Researcher: The target is an SHSP domain-containing protein from Bacteria, and the starting binder is an antibody Fv with a heavy and a light chain. Here are the two sequences.
Target: MLDQNQIDKDQTDAPVDIFESGKKTRVIVELAGVNEEDIRIDLSEDILIISASRGNQSYYKDVKLPRPSEGISGKIYNNGVLEVTLN
Starting design: VH: QVQLQQSGAELAKPGASVNLSCKASGYTFTHYVTHWVKQRPGQGLEWIGYIYLRLDSVSYNQQFKDKATLTADKSSSTAYMQLSRLTYEDSSVYYCARPDDENLPPYWLMAVWGTGTTVTVSS VL: DVLMTQIPLSLPVSLGDQASISCRSSQNLLDFEGNLQAEWYLQKPGQSPKLLIYKNVNRASGVPDRFSGSGSGTDFTLKISRVEAEDLGVYYCFQNLRRPKTFGSGTKLEIK

Modelled complex:
């Protein structure tokens, strides 16, 4: 049973921190309780989407980057925290 | 499977503007891009750009930056493209395309296509 | 802009033949994870394009396994192991790594 308003609320409220240093952007997301192999990272220009599935629930976070990125250069998941490095 | 309903054929004079629409049926999320693609009669495909509604993010092919304006209405799951200052070179079929809901991610694929809207620019 | 060059422009075949269509990009299409961001589309006469292959090697949903993609860096190939009548039409390669996203010029697969 899917309600239009409930579907829009499936996105997690996970905190996201963005740090820039030179040409690199680091995106830090709290994403506890998932298996690393189920984490998907999708990038298109200035849109970064981080998703993961657990049971019947989907974790989903879209992030608008400060500027378009040339690509993902790093991905580290440790202690429930995901760090994505972009150029 | 998601289906895309594109608006009907447009007949316009040079210098006019037209608004094209692309409505997704059976879809309730806005977490994807909608692409627009041009095809002149008997010719190949040209990527115009995309819009990602949730973040108000648009990407344009530079060739179309002053020709096309991409917008969307999240509440109706409808993407729009306005073509301005029409010339005879704008006579084409215009497609919208997006990922299928069942195949997310990736959120950028042109997995589902509309049937196209024909725009004819004639005096 | 990334130029996508398709060869051949026209490919006459008999049903049951193997077909091979080539595409070359003017820039390397490898992403961070080593995936080639190349796609293949088929447009049958009077129809919208249909996605066949994404990330060079992945078949889209519902695409028969007689279609396969391969390649490296800047060179990509679409193979059809046994051409059927429903496979006739124009094939386009497409790169989805660099802005603007760009199509190849097309290869028409047609009966001899």
């Amino acid at each position: 049973m899917l309600d239009q308003n409930q579907i829009d609320k499936d996105q997690t409220d996970a905190p996201v921190d963005i740090f820039e240093s030179g040409k690199k952007t680091r995106v830090i997301v709290e994403l506890a309780g998932v298996n690393e192999e189920d984490i998907r990272i999708d990038l298109s220009e200035d849109i970064l989407i981080i998703s993961a599935s657990r049971g019947n629930q989907s974790y989903y976070k879209d992030v608008k980057l400060p500027r378009p990125s040339e690509g993902i250069s790093g991905k580290i998941y440790n202690n429930g925290v995901l760090e994505v490095t972009l150029n | 499977q998601v289906q895309l309903q594109q608006s009907g054929a447009e007949l316009a004079k040079p210098g006019a503007s037209v608004n094209l629409s692309c409505k997704a049926s059976g879809y309730t999320f806005t977490h994807y891009v909608t692409h627009w693609v041009k095809q002149r009669p008997g010719q190949g495909l040209e990527w115009i750009g995309y819009i990602y509604l949730r973040l108000d993010s648009v990407s344009y092919n530079q060739q179309f930056k002053d020709k096309a304006t991409l917008t969307a209405d999240k509440s109706s799951s409808t993407a729009y493209m306005q073509l301005s200052r029409l010339t005879y070179e704008d006579s084409s079929v215009y497609y919208c395309a997006r990922p299928d809901d069942e195949n997310l991610p990736p959120y950028w694929l042109m997995a589902v296509w509309g049937t196209g809207t024909t725009v004819t620019v004639s005096s | 802009d990334v130029l996508m060059t398709q060869i051949p422009l026209s490919l006459p075949v008999s049903l049951g033949d193997q077909a091979s269509i080539s595409c070359r990009s003017s820039q390397n299409l490898l992403d961070f994870e080593g995936n080639l961001q190349a796609e293949w589309y088929l447009q049958k006469p009077g129809q919208s394009p249909k996605l066949l292959i994404y990330k060079n090697v992945n078949r889209a949903s519902g695409v028969p396994d007689r279609f396969s993609g391969s390649g490296s860096g800047t060179d990509f190939t679409l193979k059809i192991s046994r051409v059927e009548a429903e496979d006739l039409g124009v094939y386009y390669c497409f790169q989805n790594l660099r802005r603007p996203k760009t199509f190849g010029s097309g290869t028409k697969l047609e009966i001899k």
Which part of the target does the binder face?

Modeller: Mostly strands. Asp42 to Ile49 form the centre, flanked by Tyr60 to Lys64 on one side and Ile72 to Lys75 on another. Isoleucines sit among charged residues there. In the starting design, heavy Trp108 covers Leu43, Ile47 and Ile49, heavy Tyr50 bonds to Ser44, heavy Arg54 pairs with Asp62, and light Arg99 pairs with Glu45. Binder residues are always called heavy or light here; the rest belong to the target. Numbers run straight along each chain, not by an antibody scheme. The complexes are models, and every binding effect is a prediction scored from them, not a measurement.

Researcher: The first candidate puts tyrosine in place of heavy His31 in CDR-H1, which only grazes Tyr60, and arginine in place of heavy Leu104 in CDR-H3, which has no lasting contact. Should the pair go into the affinity-maturation round?

Modeller: Yes; it is predicted to bind better, and becomes the working design. Heavy Tyr31 now rests against Ile7 and heavy Arg104 against Tyr60, though heavy Tyr52 loses its hydrogen bond to Tyr60. Probably two idle positions now contribute, but the pair isn't separated.

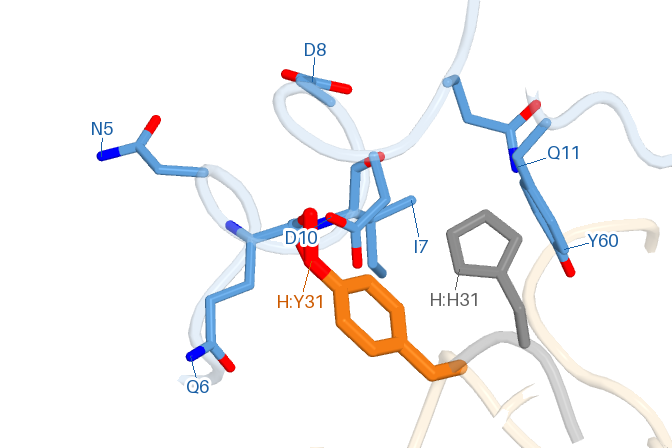
Tyrosine (orange) in place of heavy His31 (gray), with target residues including Ile7 and Tyr60 in blue. Dashes in these pictures mark polar contacts in a single prediction; the text goes by what most predictions agree on, which may be fewer bonds.

Researcher: Next, glutamate replaces both heavy Tyr50 in CDR-H2 and heavy Arg104, and aspartate replaces light Glu33 in CDR-L1. Heavy Tyr50 bonds to Ser44 and touches Glu45 and Ile47; heavy Arg104 lies on Tyr60; light Glu33 pairs with Lys75 and bonds to the backbone of Ile41. Where does this variant land relative to the working design?

Modeller: Far below it, by prediction, so the working design stays. No reliable pose comes back, so new contacts can't be read. One plausible factor is charge: an acid at heavy 50 would sit near Glu45, also negative.

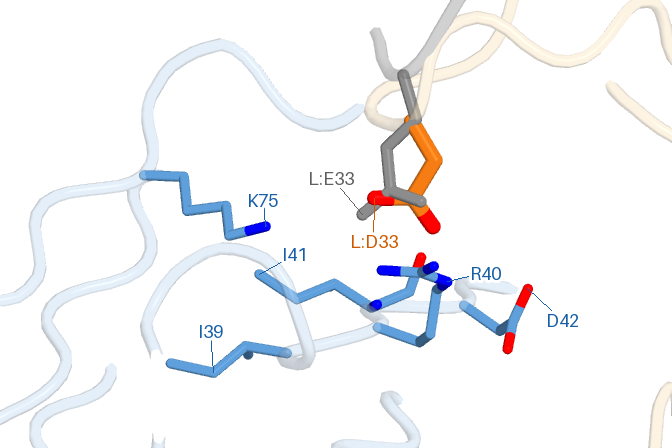
Aspartate in place of light Glu33, laid onto the earlier pose, near Ile41 and Lys75.

Researcher: Now isoleucine in place of heavy Thr28, which has no steady contact, with two CDR-H2 substitutions: proline for heavy Leu55 and threonine for heavy Ser57. Heavy Leu55 covers Ile47, Asp62 and Val63 and bonds to Lys64 through its backbone; heavy Ser57 bonds to Asp46. Is it correct to say that this variant outperforms the working design in binding the target?

Modeller: Incorrect; the prediction is much weaker binding, and the substitutions are dropped. The model is too uncertain to show contacts. Proline restricts the backbone, which may disturb the stretch that bonds to Lys64, but nothing isolates it.

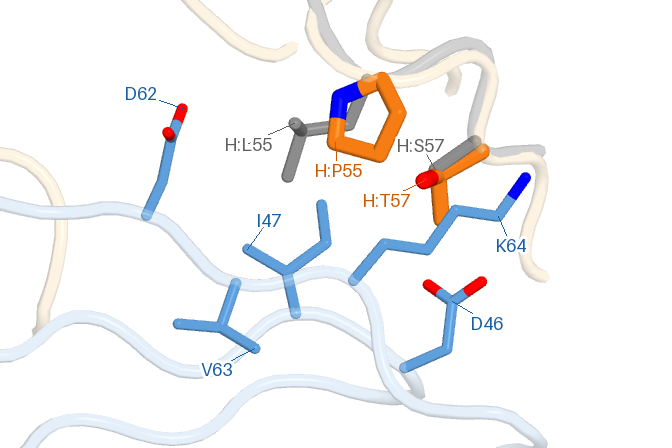
Proline and threonine in place of heavy Leu55 and Ser57, laid onto the earlier pose, near Asp46, Ile47 and Lys64.

Researcher: The next candidate has lysine in place of heavy Tyr107 in CDR-H3, leucine for light Phe32 in CDR-L1 and isoleucine for light Arg99 in CDR-L3. Heavy Tyr107 lies on Ile49 and Tyr60, light Phe32 covers Ile72 to Lys75, and light Arg99 forms salt bridges with Glu45 and Glu70. What does the trio do to affinity for the target?

Modeller: It lowers it, according to the prediction, and isn't kept. Heavy Lys107 still touches Ile49 and Tyr60, but light Leu32 reaches only Ile72, and both salt bridges go as the pose shifts. Isoleucine has no polar group to answer Glu45, a likely part of the loss.

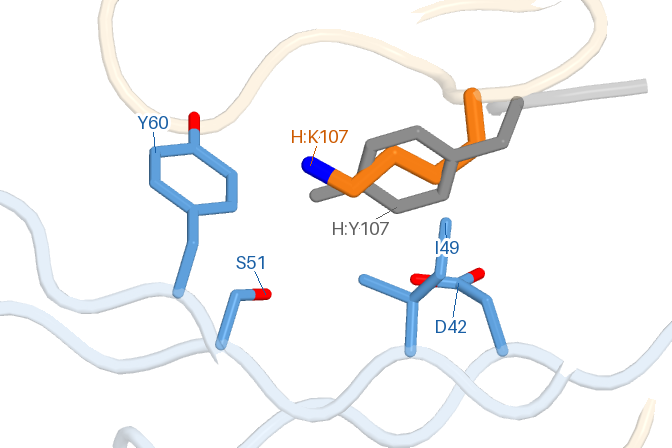
Lysine in place of heavy Tyr107, beside Asp42, Ile49 and Tyr60.

Researcher: Then serine replaces heavy Thr28, which is still idle, and heavy Arg54, while phenylalanine replaces heavy Trp108. Heavy Arg54 pairs with Asp62 and touches Gln11, but also sits near Lys61. Heavy Trp108 covers Leu43, Ser44, Ile47 and Ile49. Explain how this changes binding.

Modeller: It is predicted to boost it, and this becomes the working design. Heavy Ser54 keeps a hydrogen bond to Asp62, heavy Phe108 holds the whole patch and adds Asp42, and heavy Tyr52 regains its bond to Tyr60. Relief from the like charge of Lys61 may help, though the three substitutions arrive together.

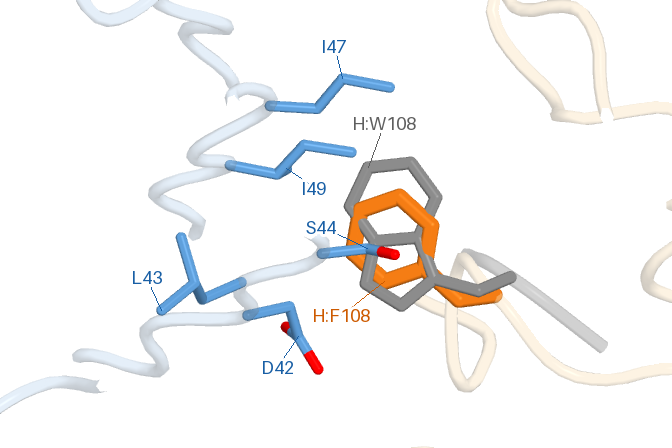
Phenylalanine in place of heavy Trp108, against Leu43, Ile47 and Ile49.

Researcher: In CDR-H3, leucine now replaces heavy Pro106, which skims Arg40, and phenylalanine replaces heavy Tyr107, which touches Asp42, Ile49 and Tyr60. Lysine also replaces light Arg98, lightly touching Glu70. Briefly: this combination and binding?

Modeller: Predicted to impair it badly, so the working design is unchanged. Heavy Phe107 keeps Ile49 and Tyr60 but leaves Asp42, light Lys98 loses its light touch, and heavy Asp56 drops its backbone bond to Lys64. These changes look too small to explain so large a fall.

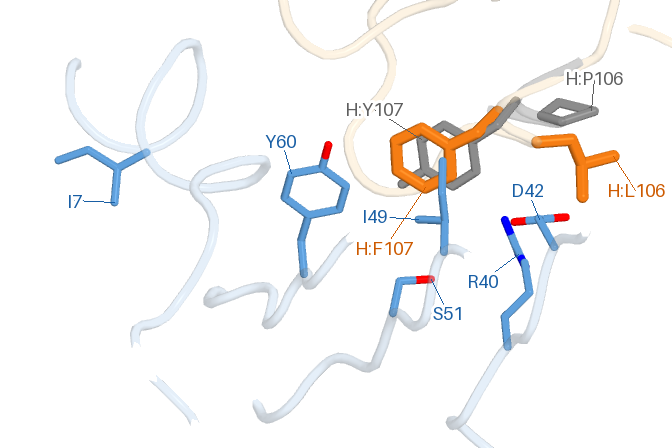
Leucine and phenylalanine in place of heavy Pro106 and Tyr107, near Arg40, Asp42, Ile49 and Tyr60.

Researcher: Leucine for heavy Pro106 returns, this time with phenylalanine for light Glu33, which pairs with Lys75. Should this one go into the affinity-maturation round?

Modeller: No; binding is predicted to be far weaker, and neither substitution is carried forward. Light Phe33 finds Ile41 and Ile72, but the pose shifts and the backbone bonds from heavy Leu55 and Asp56 to Lys64 disappear. The salt bridge to Lys75 goes too, and the contacts don't say which substitution is to blame.

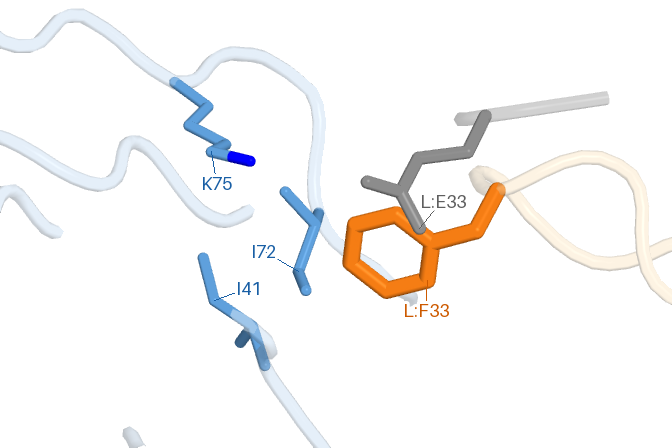
Phenylalanine in place of light Glu33, near Ile41, Ile72 and Lys75.

Researcher: Consider histidine in place of both heavy Tyr31 and heavy Arg104. Heavy Tyr31 touches Ile7 and Tyr60. Heavy Arg104 now bonds to Ser51, Ser53 and the backbone of Asp38, despite sitting near Arg40. Where does this variant land?

Modeller: Below the working design, by prediction, so it is set aside. Heavy His31 stays on Tyr60 but leaves Ile7, while heavy His104 merely skims Ser58. Histidine is shorter than arginine, which probably costs it those bonds.

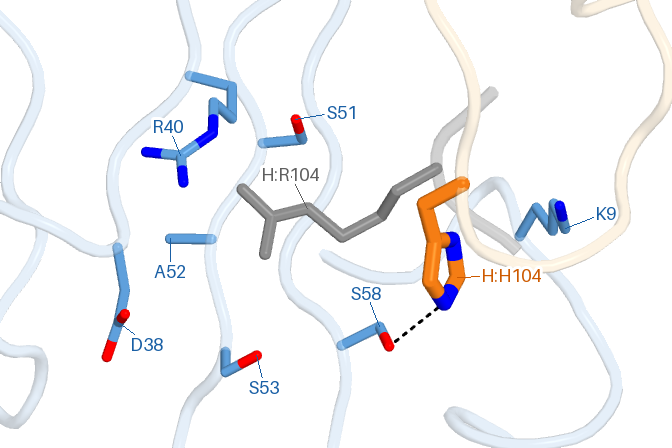
Histidine in place of heavy Arg104, near Asp38, Arg40, Ser51 and Ser53.

Researcher: Next come tyrosine for heavy Asp56, whose backbone bonds to Lys64, threonine for heavy Arg104, with its network around Ser51, and leucine for heavy Tyr107, on Asp42, Ile49 and Tyr60. Is it correct to say that this variant outperforms the working design?

Modeller: Incorrect; it is predicted to fall far short, and the working design stands. Heavy Tyr56 and Thr104 make no steady contact, and heavy Leu107 loses Tyr60. The pose shifts, giving heavy Tyr31 a bond to Gln11 but weakening heavy Tyr50's hold on Ser44. Short threonine probably can't replace arginine's bonds.

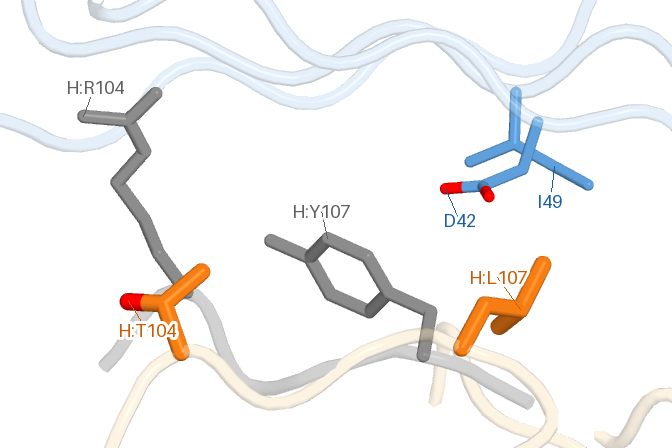
Threonine and leucine in place of heavy Arg104 and Tyr107, with the old binder laid onto the new pose, near Asp42 and Ile49.

Researcher: What does lysine in place of heavy Ser59, together with glutamate in place of light Lys101 in CDR-L3, do to affinity? Heavy Ser59 bonds to Glu45 and light Lys101 to Ser44.

Modeller: It is predicted to lower it sharply, so both are discarded. The modelled interface is too unsure to read. A negative light Glu101 close to Glu45 could be repelled, but the effects of the two substitutions aren't separated.

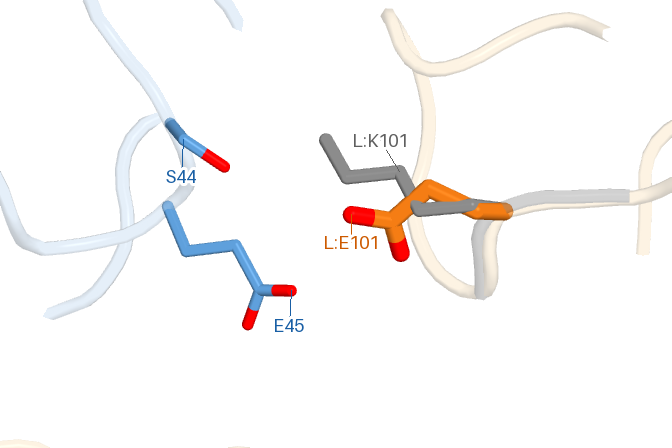
Glutamate in place of light Lys101, laid onto the earlier pose, near Ser44 and Glu45.

Researcher: Now aspartate for heavy Glu102, which skims Asn5, phenylalanine again for light Glu33, paired with Lys75, and serine for light Arg99, paired with Glu45. Explain how this changes binding.

Modeller: The prediction is stronger binding, and this becomes the working design. Light Phe33 lies against Ile41 and Ile72, light Ser99 keeps a hydrogen bond to Glu45, and heavy Asp102 touches nothing steadily. An aromatic ring suits two isoleucines, a likely contribution, though light Phe33 also appears in a candidate that fell.

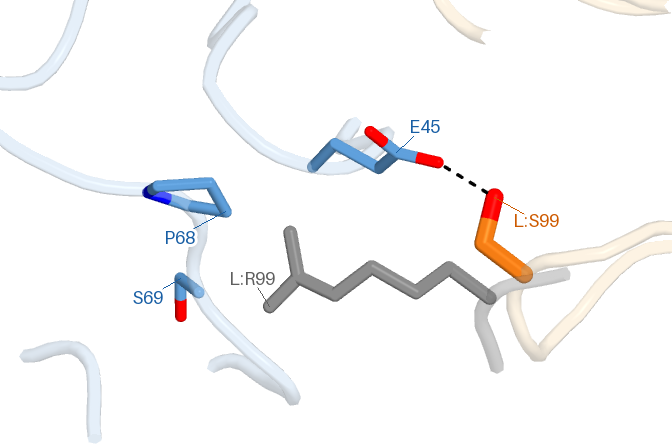
Serine in place of light Arg99, beside Glu45.

Researcher: Asparagine replaces heavy Tyr31, which holds Tyr60, phenylalanine replaces heavy Tyr107, on Asp42, Ile49, Ser51 and Tyr60, and leucine replaces light Phe33, on Ile41 and Ile72. Briefly: this trio and binding?

Modeller: A severe impairment, by prediction; the working design remains. No dependable pose shows where the contacts go. Losing the rings at heavy 31 and light 33 may matter, but that is only an inference.

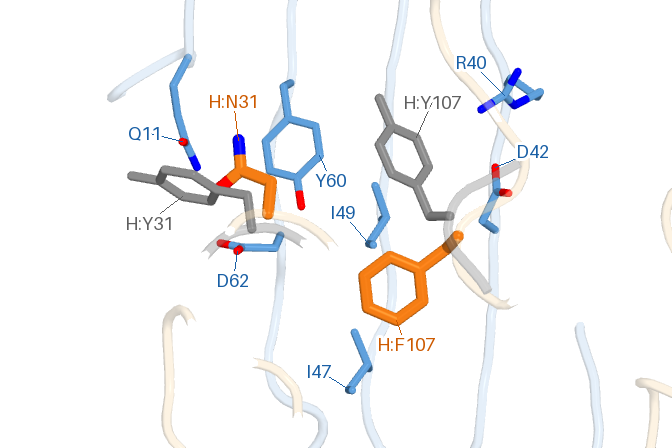
Asparagine and phenylalanine in place of heavy Tyr31 and Tyr107, laid onto the earlier pose, near Asp42, Ile49 and Tyr60.

Researcher: Should isoleucine in place of heavy Phe108, which covers the patch from Asp42 to Ile49, and tryptophan in place of light Phe33 go into the affinity-maturation round?

Modeller: No; the predicted loss is large, and neither is kept. Light Trp33 keeps both isoleucines and adds Lys75, yet heavy Ile108 only skims Ser44. The smaller, ringless side chain probably leaves the central patch uncovered.

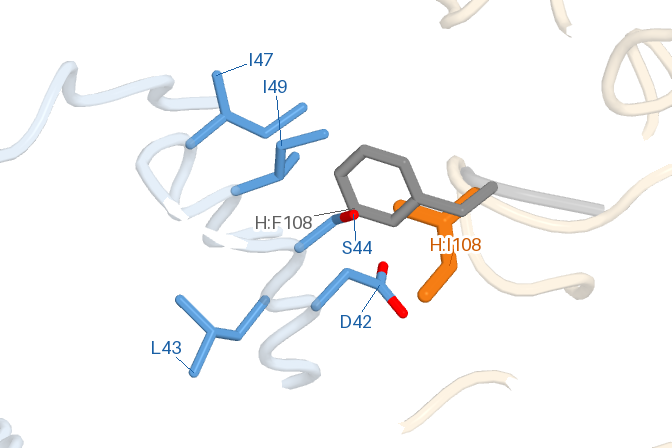
Isoleucine in place of heavy Phe108, near Leu43, Ser44, Ile47 and Ile49.

Researcher: Threonine replaces heavy Tyr32, which grazes Lys9, tryptophan replaces heavy Tyr52, which touches Ile47 and bonds to Tyr60 and Asp62, and phenylalanine replaces heavy Asp102, which is idle. Where does this variant land?

Modeller: Far below the working design, which is retained; this too is a prediction. Heavy Trp52 gains Ile49 and keeps Asp62 but loses its bond to Tyr60. Heavy Asn103 and Arg104 also lose bonds, while heavy Tyr107 gains one to Ser51. That mixed balance doesn't account for the size of the drop.

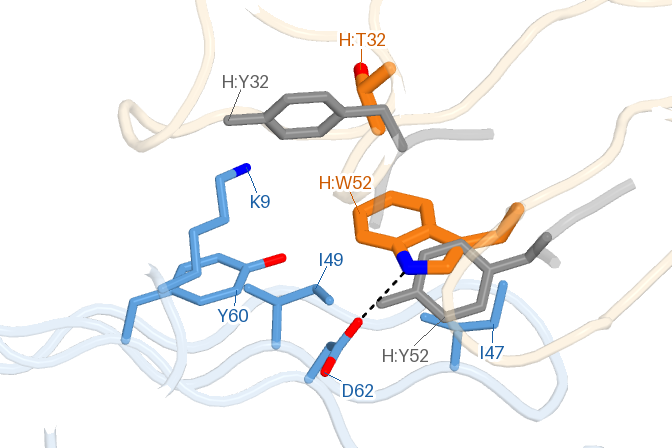
Threonine and tryptophan in place of heavy Tyr32 and Tyr52, near Lys9, Ile47, Tyr60 and Asp62.

Researcher: Tryptophan for heavy Tyr52 comes back, with leucine for heavy Tyr31, on Tyr60, and glycine for heavy Ser59, bonded to Glu45. Is it correct to say that this variant outperforms the working design?

Modeller: Incorrect; it is predicted to bind much more weakly, and nothing is carried forward. The pose can't be trusted in detail. Glycine has no side chain to bond with Glu45, one probable cost among three substitutions.

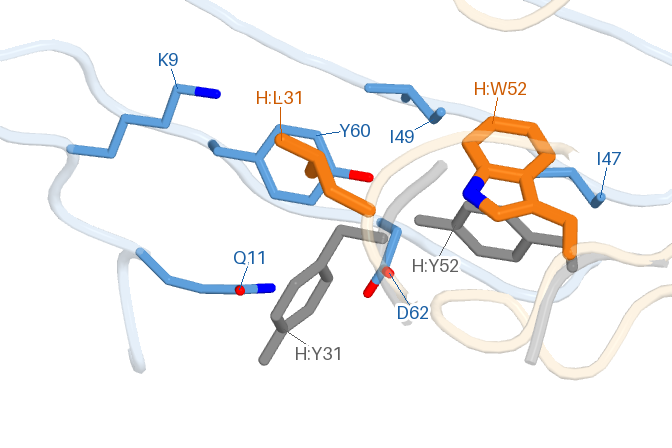
Leucine and tryptophan in place of heavy Tyr31 and Tyr52, laid onto the earlier pose, near Ile47, Tyr60 and Asp62.

Researcher: What do asparagine for heavy Tyr52, arginine for heavy Tyr107 and leucine for light Phe32 do to affinity? The first holds Ile47, Tyr60 and Asp62, the second Asp42, Ile49 and Tyr60, the third Ile72 to Gly74.

Modeller: They are predicted to lower it greatly, so the working design holds. The new interface is unresolved. All three substitutions remove an aromatic ring from a site rich in isoleucine and tyrosine, which probably hurts, but their shares are unknown.

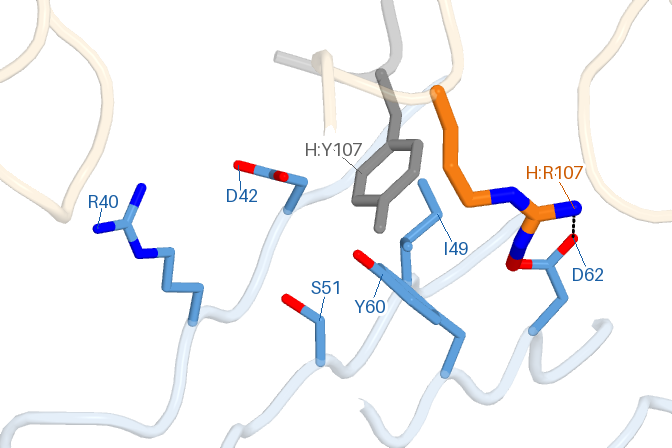
Arginine in place of heavy Tyr107, near Asp42, Ile49 and Tyr60.

Researcher: Which design is the overall best, then?

Modeller: The one that gained light Phe33 and Ser99, along with heavy Asp102. It also carries heavy Ser28, Tyr31, Ser54, Arg104 and Phe108, and is predicted to bind far better than the start.
Final design: VH: QVQLQQSGAELAKPGASVNLSCKASGYSFTYYVTHWVKQRPGQGLEWIGYIYLSLDSVSYNQQFKDKATLTADKSSSTAYMQLSRLTYEDSSVYYCARPDDDNRPPYFLMAVWGTGTTVTVSS VL: DVLMTQIPLSLPVSLGDQASISCRSSQNLLDFFGNLQAEWYLQKPGQSPKLLIYKNVNRASGVPDRFSGSGSGTDFTLKISRVEAEDLGVYYCFQNLRSPKTFGSGTKLEIK

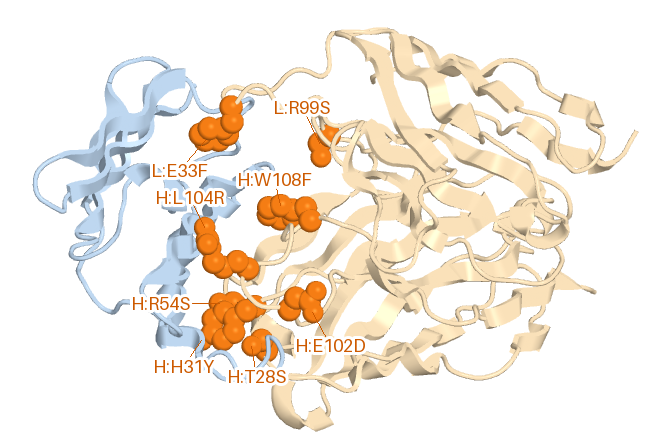
The whole final complex, target in pale blue and binder in pale orange, with the side chains that differ from the start as orange spheres.

Researcher: What does this target want from a binder?

Modeller: The predictions favor an aromatic core. Heavy Phe108 covers Leu43, Ile47 and Ile49; tryptophan also reaches that patch, while isoleucine largely loses it. Heavy Tyr31, Tyr52 and Tyr107 gather around Tyr60, and every candidate replacing one of them from the working design falls, though always with other substitutions present. Light Phe32 and Phe33 suit Ile72, with Ile41 also within reach of Phe33.

Around that core, polar side chains should match their neighbours: heavy Tyr50 for Ser44, heavy Ser54 for Asp62, and heavy Ser59 and light Ser99 for Glu45. Heavy Arg104 earns its place by bonding around Ser51, and the shorter replacements tried lose that network.

What to avoid is less certain, because substitutions came in groups. The predictions advise against acids near Glu45, proline at heavy 55, and leucine at heavy 106, which appears in two candidates that fall steeply without a clear explanation from the contacts.